Biochemist: The site on this hemerythrin domain-containing protein, from a Deltaproteobacteria bacterium, sets acidic side chains beside aromatic and aliphatic ones. How does a minibinder cover the greasy surface while accommodating the charges?

The target is: MTIFELLARKHGEIDALFHQTHDALAASPDQARTWFDLLSANLIACMRAENAVVYPRFAHLAGLEDEVIQAIREHDRIEQAVNHLRLVPLTQDAWQGALTRLQVMVTNHVETEDWILFPVACLRLSTAEATKIGEEFAAYEPIAASVASPSITYDMEARCDLEWRAPAPTRFETAPPTVLIEHAA

The starting binder is: MTDAERHAALIARVREHLKEAIPDQDDLDRLVAAYGEYVFSPDRLDRIVRKLAGMTPEEIRARVLG

Predicted structure:
């Protein structure tokens, strides 16, 4: 499975989890928080895996370094918004407003990937290279939430934001189960 | 129109807009196939089509072939 196929599935699953969280909010805040915990775990794991194993390969493509830097900054802001939403009172109005803002941020971020990163990377990577990145993503993504978060806090001014080339490979042997929503189609 | 039928129609429109910008037929076929494979939402694909429709072939080439 190529990285493009894997990311397409992940983005569809995240969209479905947003819908489930909104629907549950109409029923009760407790149900919405249960769905939100699943949404946030999948979203953070996907973003961390993109930062660690996907974006470095894309940054070496012509014209993509700036786009990757911006995408990593968007990931940091999205993760901050997730953490904020965990602290928002369970009143439906405050929670719904914060969830809607998070969804707008994620939707805009995914559209940037659909427009710029993935079309260009699709033309520049062989099927073999895209499959290799997909294998690394699939190995990393299940454990991304349990690994120290080097991509959340980074020096935006002084250093290359792509220092992940040092992650220890042995961390990929311990993969937690991934919880998936049925289908997006 | 079903979501699957709408998705297929939107992929055909993506090809239509990319055809003049991407001269290599194999590259065109790969890119169109990638949009069909990884953009599941017809609503997201429709936004892509609208953005492509607002671009010249030269602008599209610069974005994609860079």
């Amino acid at each position: 499975m190529t990285i493009f196929e894997l990311l397409a599935r992940k983005h569809g699953e995240i969209d479905a989890l947003f819908h489930q969280t909104h629907d549950a909010l109409a029923a009760s805040p407790d149900q919405a928080r249960t769905w939100f915990d699943l949404l946030s775990a999948n979203l953070i794991a996907c973003m961390r895996a993109e930062n660690a194993v996907v974006y470095p390969r894309f940054a070496h493509l012509a014209g993509l370094e700036d786009e990757v830097i911006q995408a990593i900054r968007e990931h940091d802001r999205i993760e901050q918004a997730v953490n904020h939403l965990r602290l928002v009172p369970l009143t439906q109005d405050a929670w719904q407003g914060a969830l809607t803002r998070l969804q707008v941020m994620v939707t805009n971020h995914v559209e940037t990937e659909d427009w710029i990163l993935f079309p260009v990377a699709c033309l520049r990577l062989s099927t073999a290279e895209a499959t290799k990145i997909g294998e690394e993503f699939a190995a990393y993504e299940p454990i991304a939430a349990s690994v120290a978060s080097p991509s959340i806090t980074y020096d935006m001014e002084a250093r290359c934001d792509l220092e992940w080339r040092a992650p220890a490979p042995t961390r990929f042997e311990t993969a937690p189960p991934t919880v998936l929503i049925e289908h997006a189609a | 129109m079903t979501d699957a039928e709408r998705h297929a129609a939107l992929i055909a429109r993506v090809r239509e807009h990319l055809k003049e910008a991407i001269p290599d037929q194999d590259d065109l076929d790969r890119l169109v196939a990638a949009y069909g494979e990884y953009v599941f939402s017809p609503d997201r694909l429709d936004r892509i089509v609208r953005k492509l429709a607002g671009m010249t072939p030269e602008e599209i080439r610069a974005r994609v072939l860079g």

Structural biologist: The structures and outcomes here are all computed, and none has been checked by experiment. Substitutions are always in the binder, and each mutant is compared with the best so far, the working design.

Biochemist: Take R to V at position 63. In helix 4, the arginine lies against target I116.

Structural biologist: The predicted effect is neutral, so the start remains the working design. Valine's contacts are unknown because the mutant cannot be placed reliably.

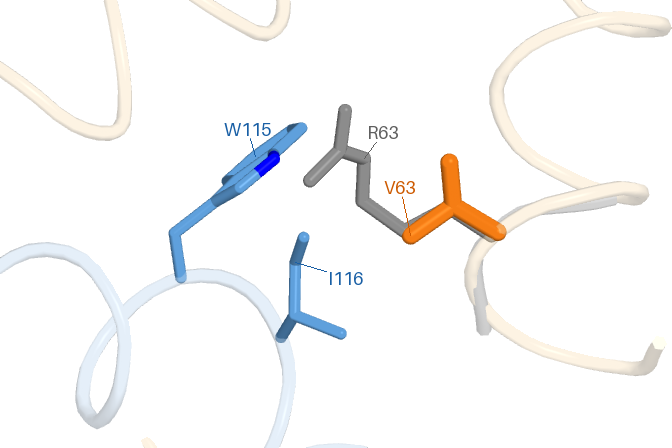
R to V at position 63 near target W115 and I116, with the old side chain gray, the new one orange and target residues blue. In every panel, a dashed line is a polar contact in that particular model; the text follows the consensus of the predictions, so the two can differ.

Biochemist: And P to L at position 42, in helix 3, where proline has no lasting target contact?

Structural biologist: The predicted effect is positive, and this becomes the working design. Leucine makes no lasting contact either, but the binder shifts: its R63 forms a salt bridge with target E67, its E37 leaves the like-charged target E5, and its Y38 loses target F118. The benefit is probably indirect.

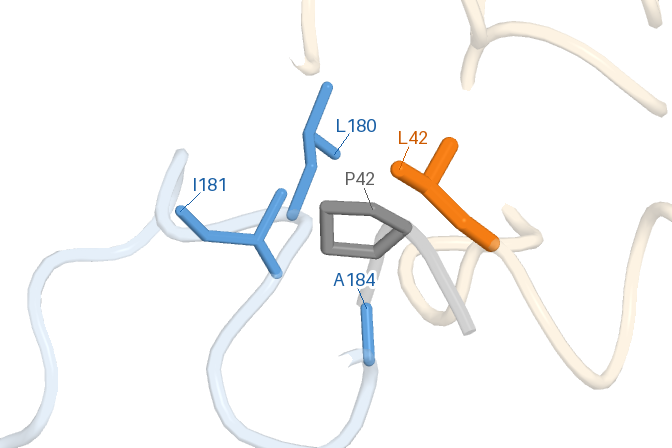
P to L at position 42, with target L180, I181 and A184.

Biochemist: What about R to Y at position 63, now that the arginine meets both target E67 and I116?

Structural biologist: Strongly negative, with no dependable predicted placement. Tyrosine cannot replace the salt bridge, which may explain the contrast with valine, introduced before that bridge existed.

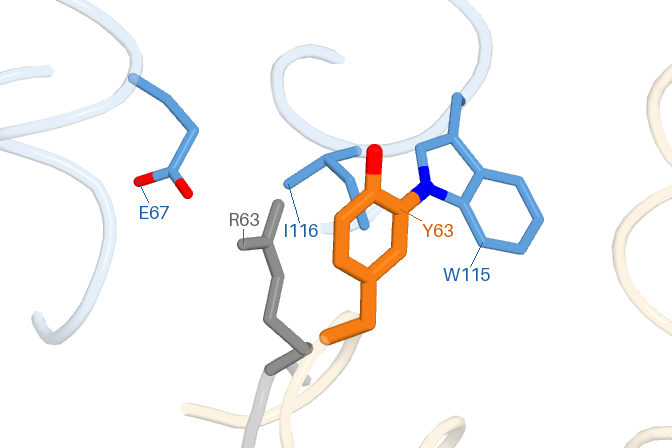
R to Y at position 63, with target E67, W115 and I116.

Biochemist: K to E at position 51? That helix 3 lysine rests on target W115.

Structural biologist: The predicted effect is very negative, and the docking is uncertain. Lysine's long, cationic chain plausibly suits an indole ring, whereas glutamate brings negative charge toward an acidic surface.

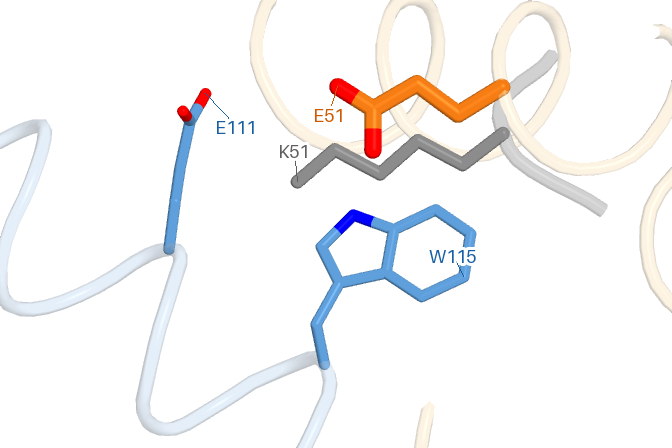
K to E at position 51, with target E111 and W115.

Biochemist: Consider L to Y at position 31, R to K at 44 and V to L at 64. L31 touches target P119. R44 contacts target V110 and E111 and pairs with D114. V64 meets target V120 and has a backbone hydrogen bond to R124.

Structural biologist: Together they have a large negative predicted effect and yield no trustworthy complex. Lysine may not reproduce arginine's pairing geometry, but no single substitution can be blamed.

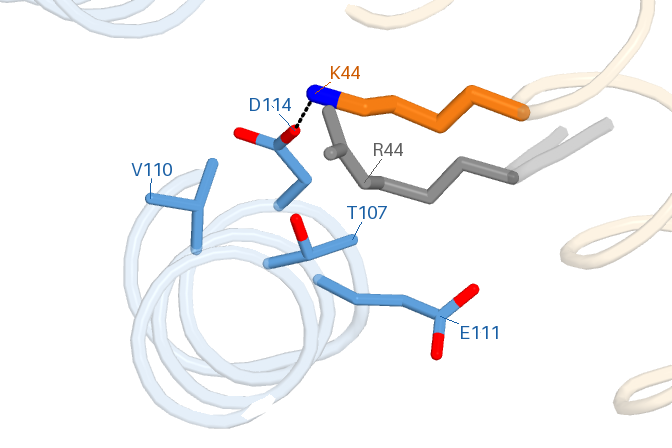
R to K at position 44, with target T107, V110, E111 and D114.

Biochemist: What happens with A to H at position 34, in helix 2, where alanine touches target P119 and C122?

Structural biologist: The predicted effect is strongly positive, giving a new working design. The binder shifts, and histidine keeps those contacts while reaching target F4 and F118. Its ring probably fills space beside the phenylalanines that a methyl group leaves empty.

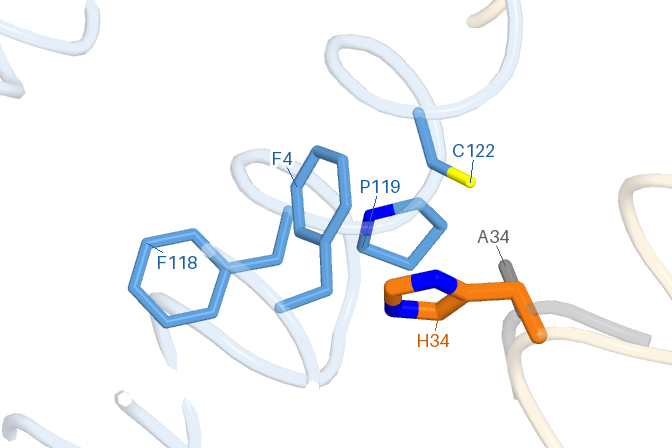
A to H at position 34, with target F4, F118, P119 and C122.

Biochemist: Suppose H to A at position 34 comes with D to E at 26, a helix 2 residue without steady target contact.

Structural biologist: That prediction is sharply negative. E26 also stays clear of the target, alanine loses target F4 and F118, and binder L31 slips off target L123. This fits the ring's importance, though E26 may contribute.

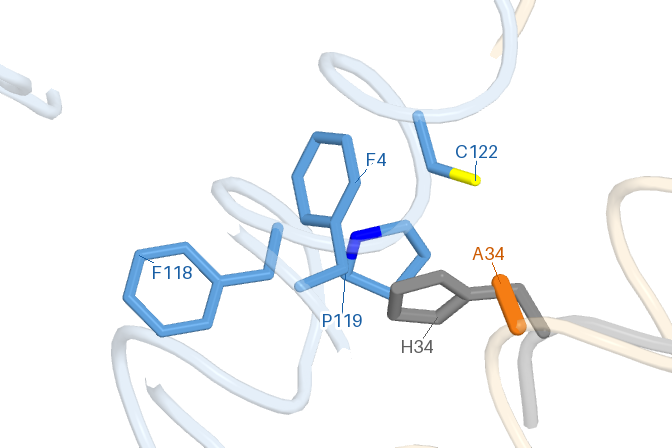
H to A at position 34, with target F4, F118, P119 and C122.

Biochemist: And H to V at position 34, with F to V at 40 and S to Q at 41? In the loop, F40 rests against target F172, which S41 only grazes.

Structural biologist: The predicted effect is heavily negative, leaving the arrangement unresolved. Short, branched valine probably cannot match histidine's reach, but the loop substitutions confound that reading.

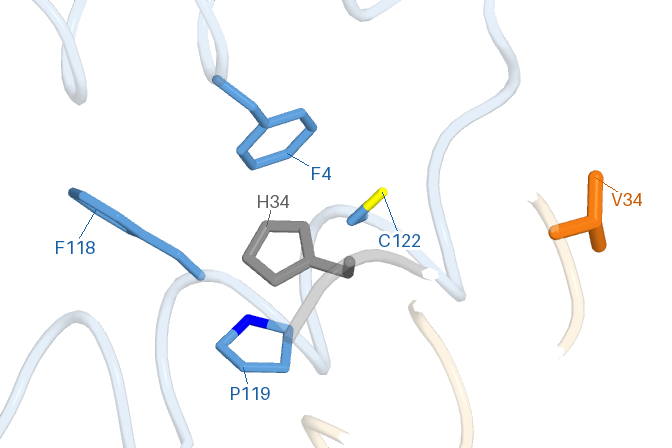
H to V at position 34, overlaid on the earlier design's pose, with target F4, F118, P119 and C122.

Biochemist: How about D to P at position 43 and K to Q at 51? D43 has no regular partner, while K51 lies on target W115.

Structural biologist: A large negative effect is predicted. The binder moves, though glutamine still touches W115 and proline gains no partner. The lost positive charge could matter, as with glutamate, or proline could disturb helix 3.

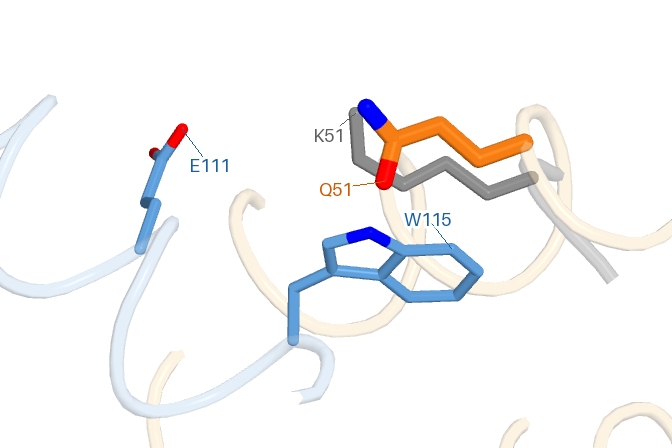
K to Q at position 51, with target E111 and W115.

Biochemist: Take D to T at position 3 and V to M at 39. D3, in helix 1, has no stable target contact, and loop residue V39 touches target D114.

Structural biologist: The pair's predicted effect is strongly negative. Neither new residue holds a contact, and in the shifted complex binder R44 no longer lies against target E111. Compact valine may fit the loop better, but its role is not isolated.

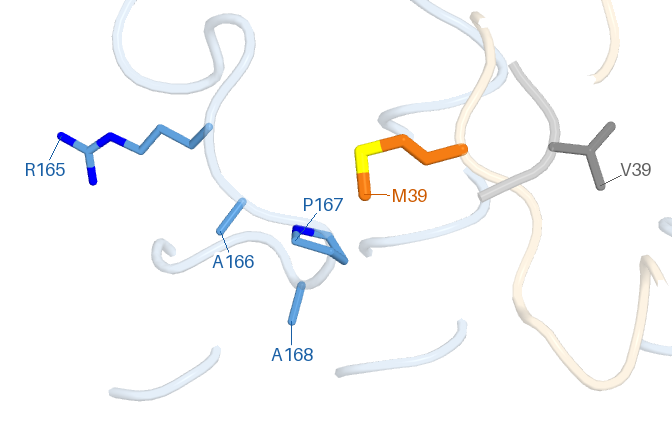
V to M at position 39, with the old binder overlaid on the new pose, near target R165, A166, P167 and A168.

Biochemist: What of F to G at position 40 with V to I at 64? F40 contacts target F172, and V64 has its backbone hydrogen bond to target R124.

Structural biologist: Here the predicted effect is positive, and both enter the working design. Glycine gives up F172, isoleucine keeps the hydrogen bond and touches target V120, and binder K51 pairs with target E111 as the binder shifts. A freer loop or the added nonpolar contact could be responsible.

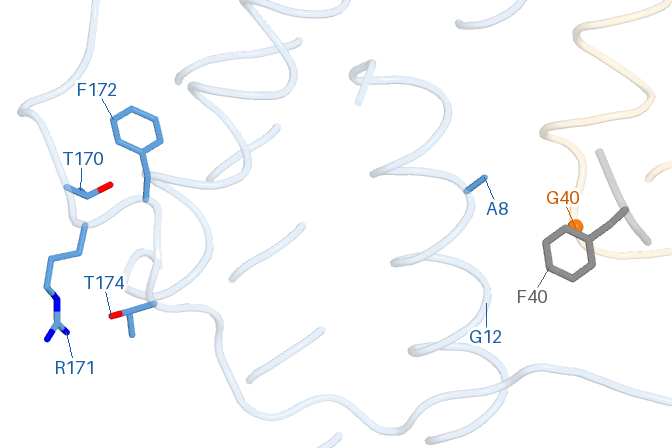
F to G at position 40, with target residues including A8, G12 and F172.

Biochemist: In helix 2, consider L to Y at position 31, Y to I at 35 and Y to N at 38. On the target, L31 touches P119 and L123, Y35 touches P119 and hydrogen-bonds to the W115 backbone, and Y38 covers F4, E5 and A8.

Structural biologist: The predicted effect is positive, so all three carry forward. Y31 takes over that hydrogen bond and contacts target P119, V120 and L123. I35 keeps P119, and N38 keeps only F4. Binder R47 gains target T107 and binder R63 gains W115, while binder R44, R47 and K51 lose contacts with target E111. Y31 also appeared in an unfavorable mutant, so it may need the room that a smaller residue at 35 provides.

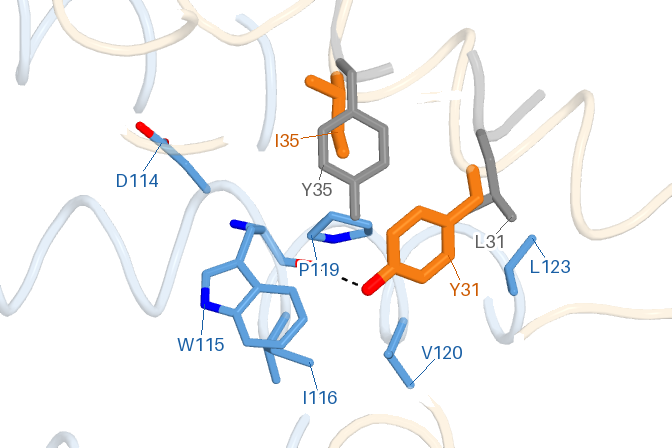
L to Y at position 31 and Y to I at 35, with target residues including W115, P119, V120 and L123.

Biochemist: R to Y at position 44? The arginine now bridges to target D15 and D114 and touches V110.

Structural biologist: Strongly negative, by prediction. Tyrosine hydrogen-bonds to target D114 and the V110 and E111 backbones, and reaches R171 and F172. But the salt bridges vanish and the binder shifts, with its N38 losing target F4 and its I48 losing D114. The new contacts apparently cannot replace arginine's pairing with the acids.

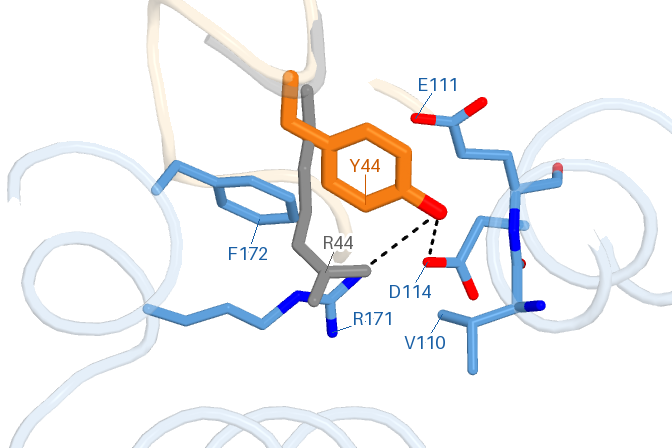
R to Y at position 44, with the old binder overlaid on the new pose, near target V110, E111, D114, R171 and F172.

Biochemist: And R to A at position 30? This helix 2 arginine lies on target L123 and hydrogen-bonds to the backbones of C122 and L123.

Structural biologist: The predicted effect is negligible, and the working design keeps arginine. Alanine merely brushes L123, so those hydrogen bonds seem to add little, perhaps because water can satisfy the same groups.

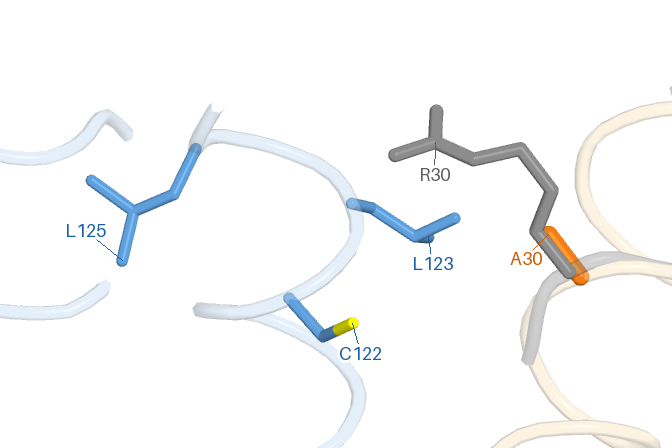
R to A at position 30, with target C122, L123 and L125.

Biochemist: What about D to E at position 27, Y to W at 31 and R to L at 44? D27 touches target L123, Y31 bonds to the target W115 backbone, and R44 pairs with target D15 and D114.

Structural biologist: The predicted effect is very negative, with no credible placement. Leucine cannot form salt bridges, and tryptophan is bulkier and lacks the hydroxyl, but their shares cannot be separated.

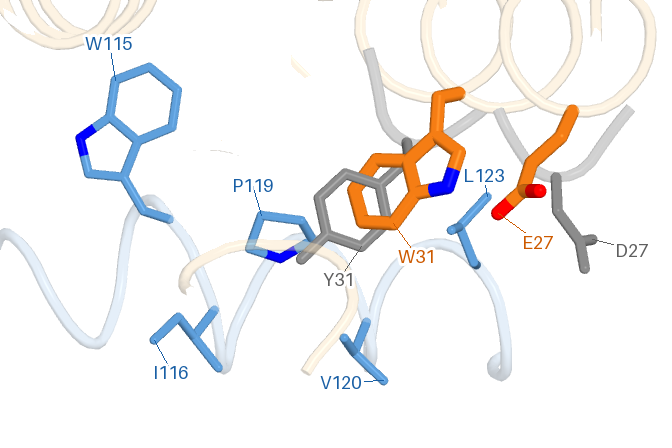
Y to W at position 31 and D to E at 27, with target W115, I116, P119, V120 and L123.

Biochemist: Which design is best overall?

Structural biologist: The one carrying Y31, H34, I35, N38, G40, L42 and I64. It is predicted to be far better than the start, with a confidently modelled interface.

Its sequence is: MTDAERHAALIARVREHLKEAIPDQDDLDRYVAHIGENVGSLDRLDRIVRKLAGMTPEEIRARILG

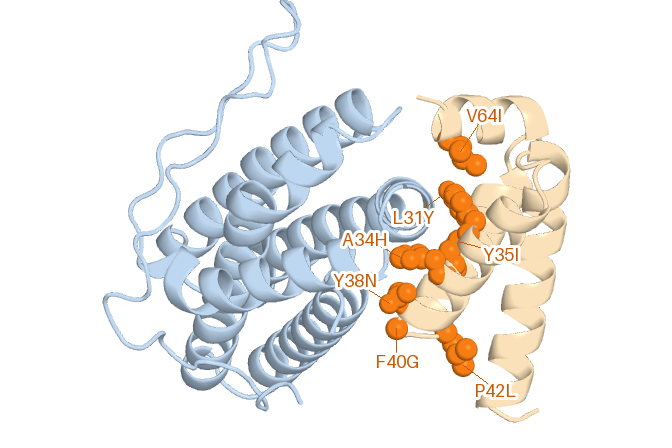
The final complex, with the target pale blue, the binder pale orange and side chains that differ from the start as orange spheres.

Biochemist: So what does this target want from a binder?

Structural biologist: The predictions favor histidine at binder position 34, against target F4, F118, P119 and C122, and tyrosine at 31, alongside isoleucine at 35, reaching the target W115 backbone. Binder I48, K51, L52 and M55 cover that tryptophan with long or nonpolar side chains. Arginines at 44 and 63 meet the target's acids, D15 and D114 for the first and E67 for the second, while binder R47 pairs with target E111. Position 30 appears tolerant. The predictions argue against shrinking residue 34, putting an acid at 51, or trading the salt-bridging arginines at 44 and 63 for aromatic rings, even where new contacts appear.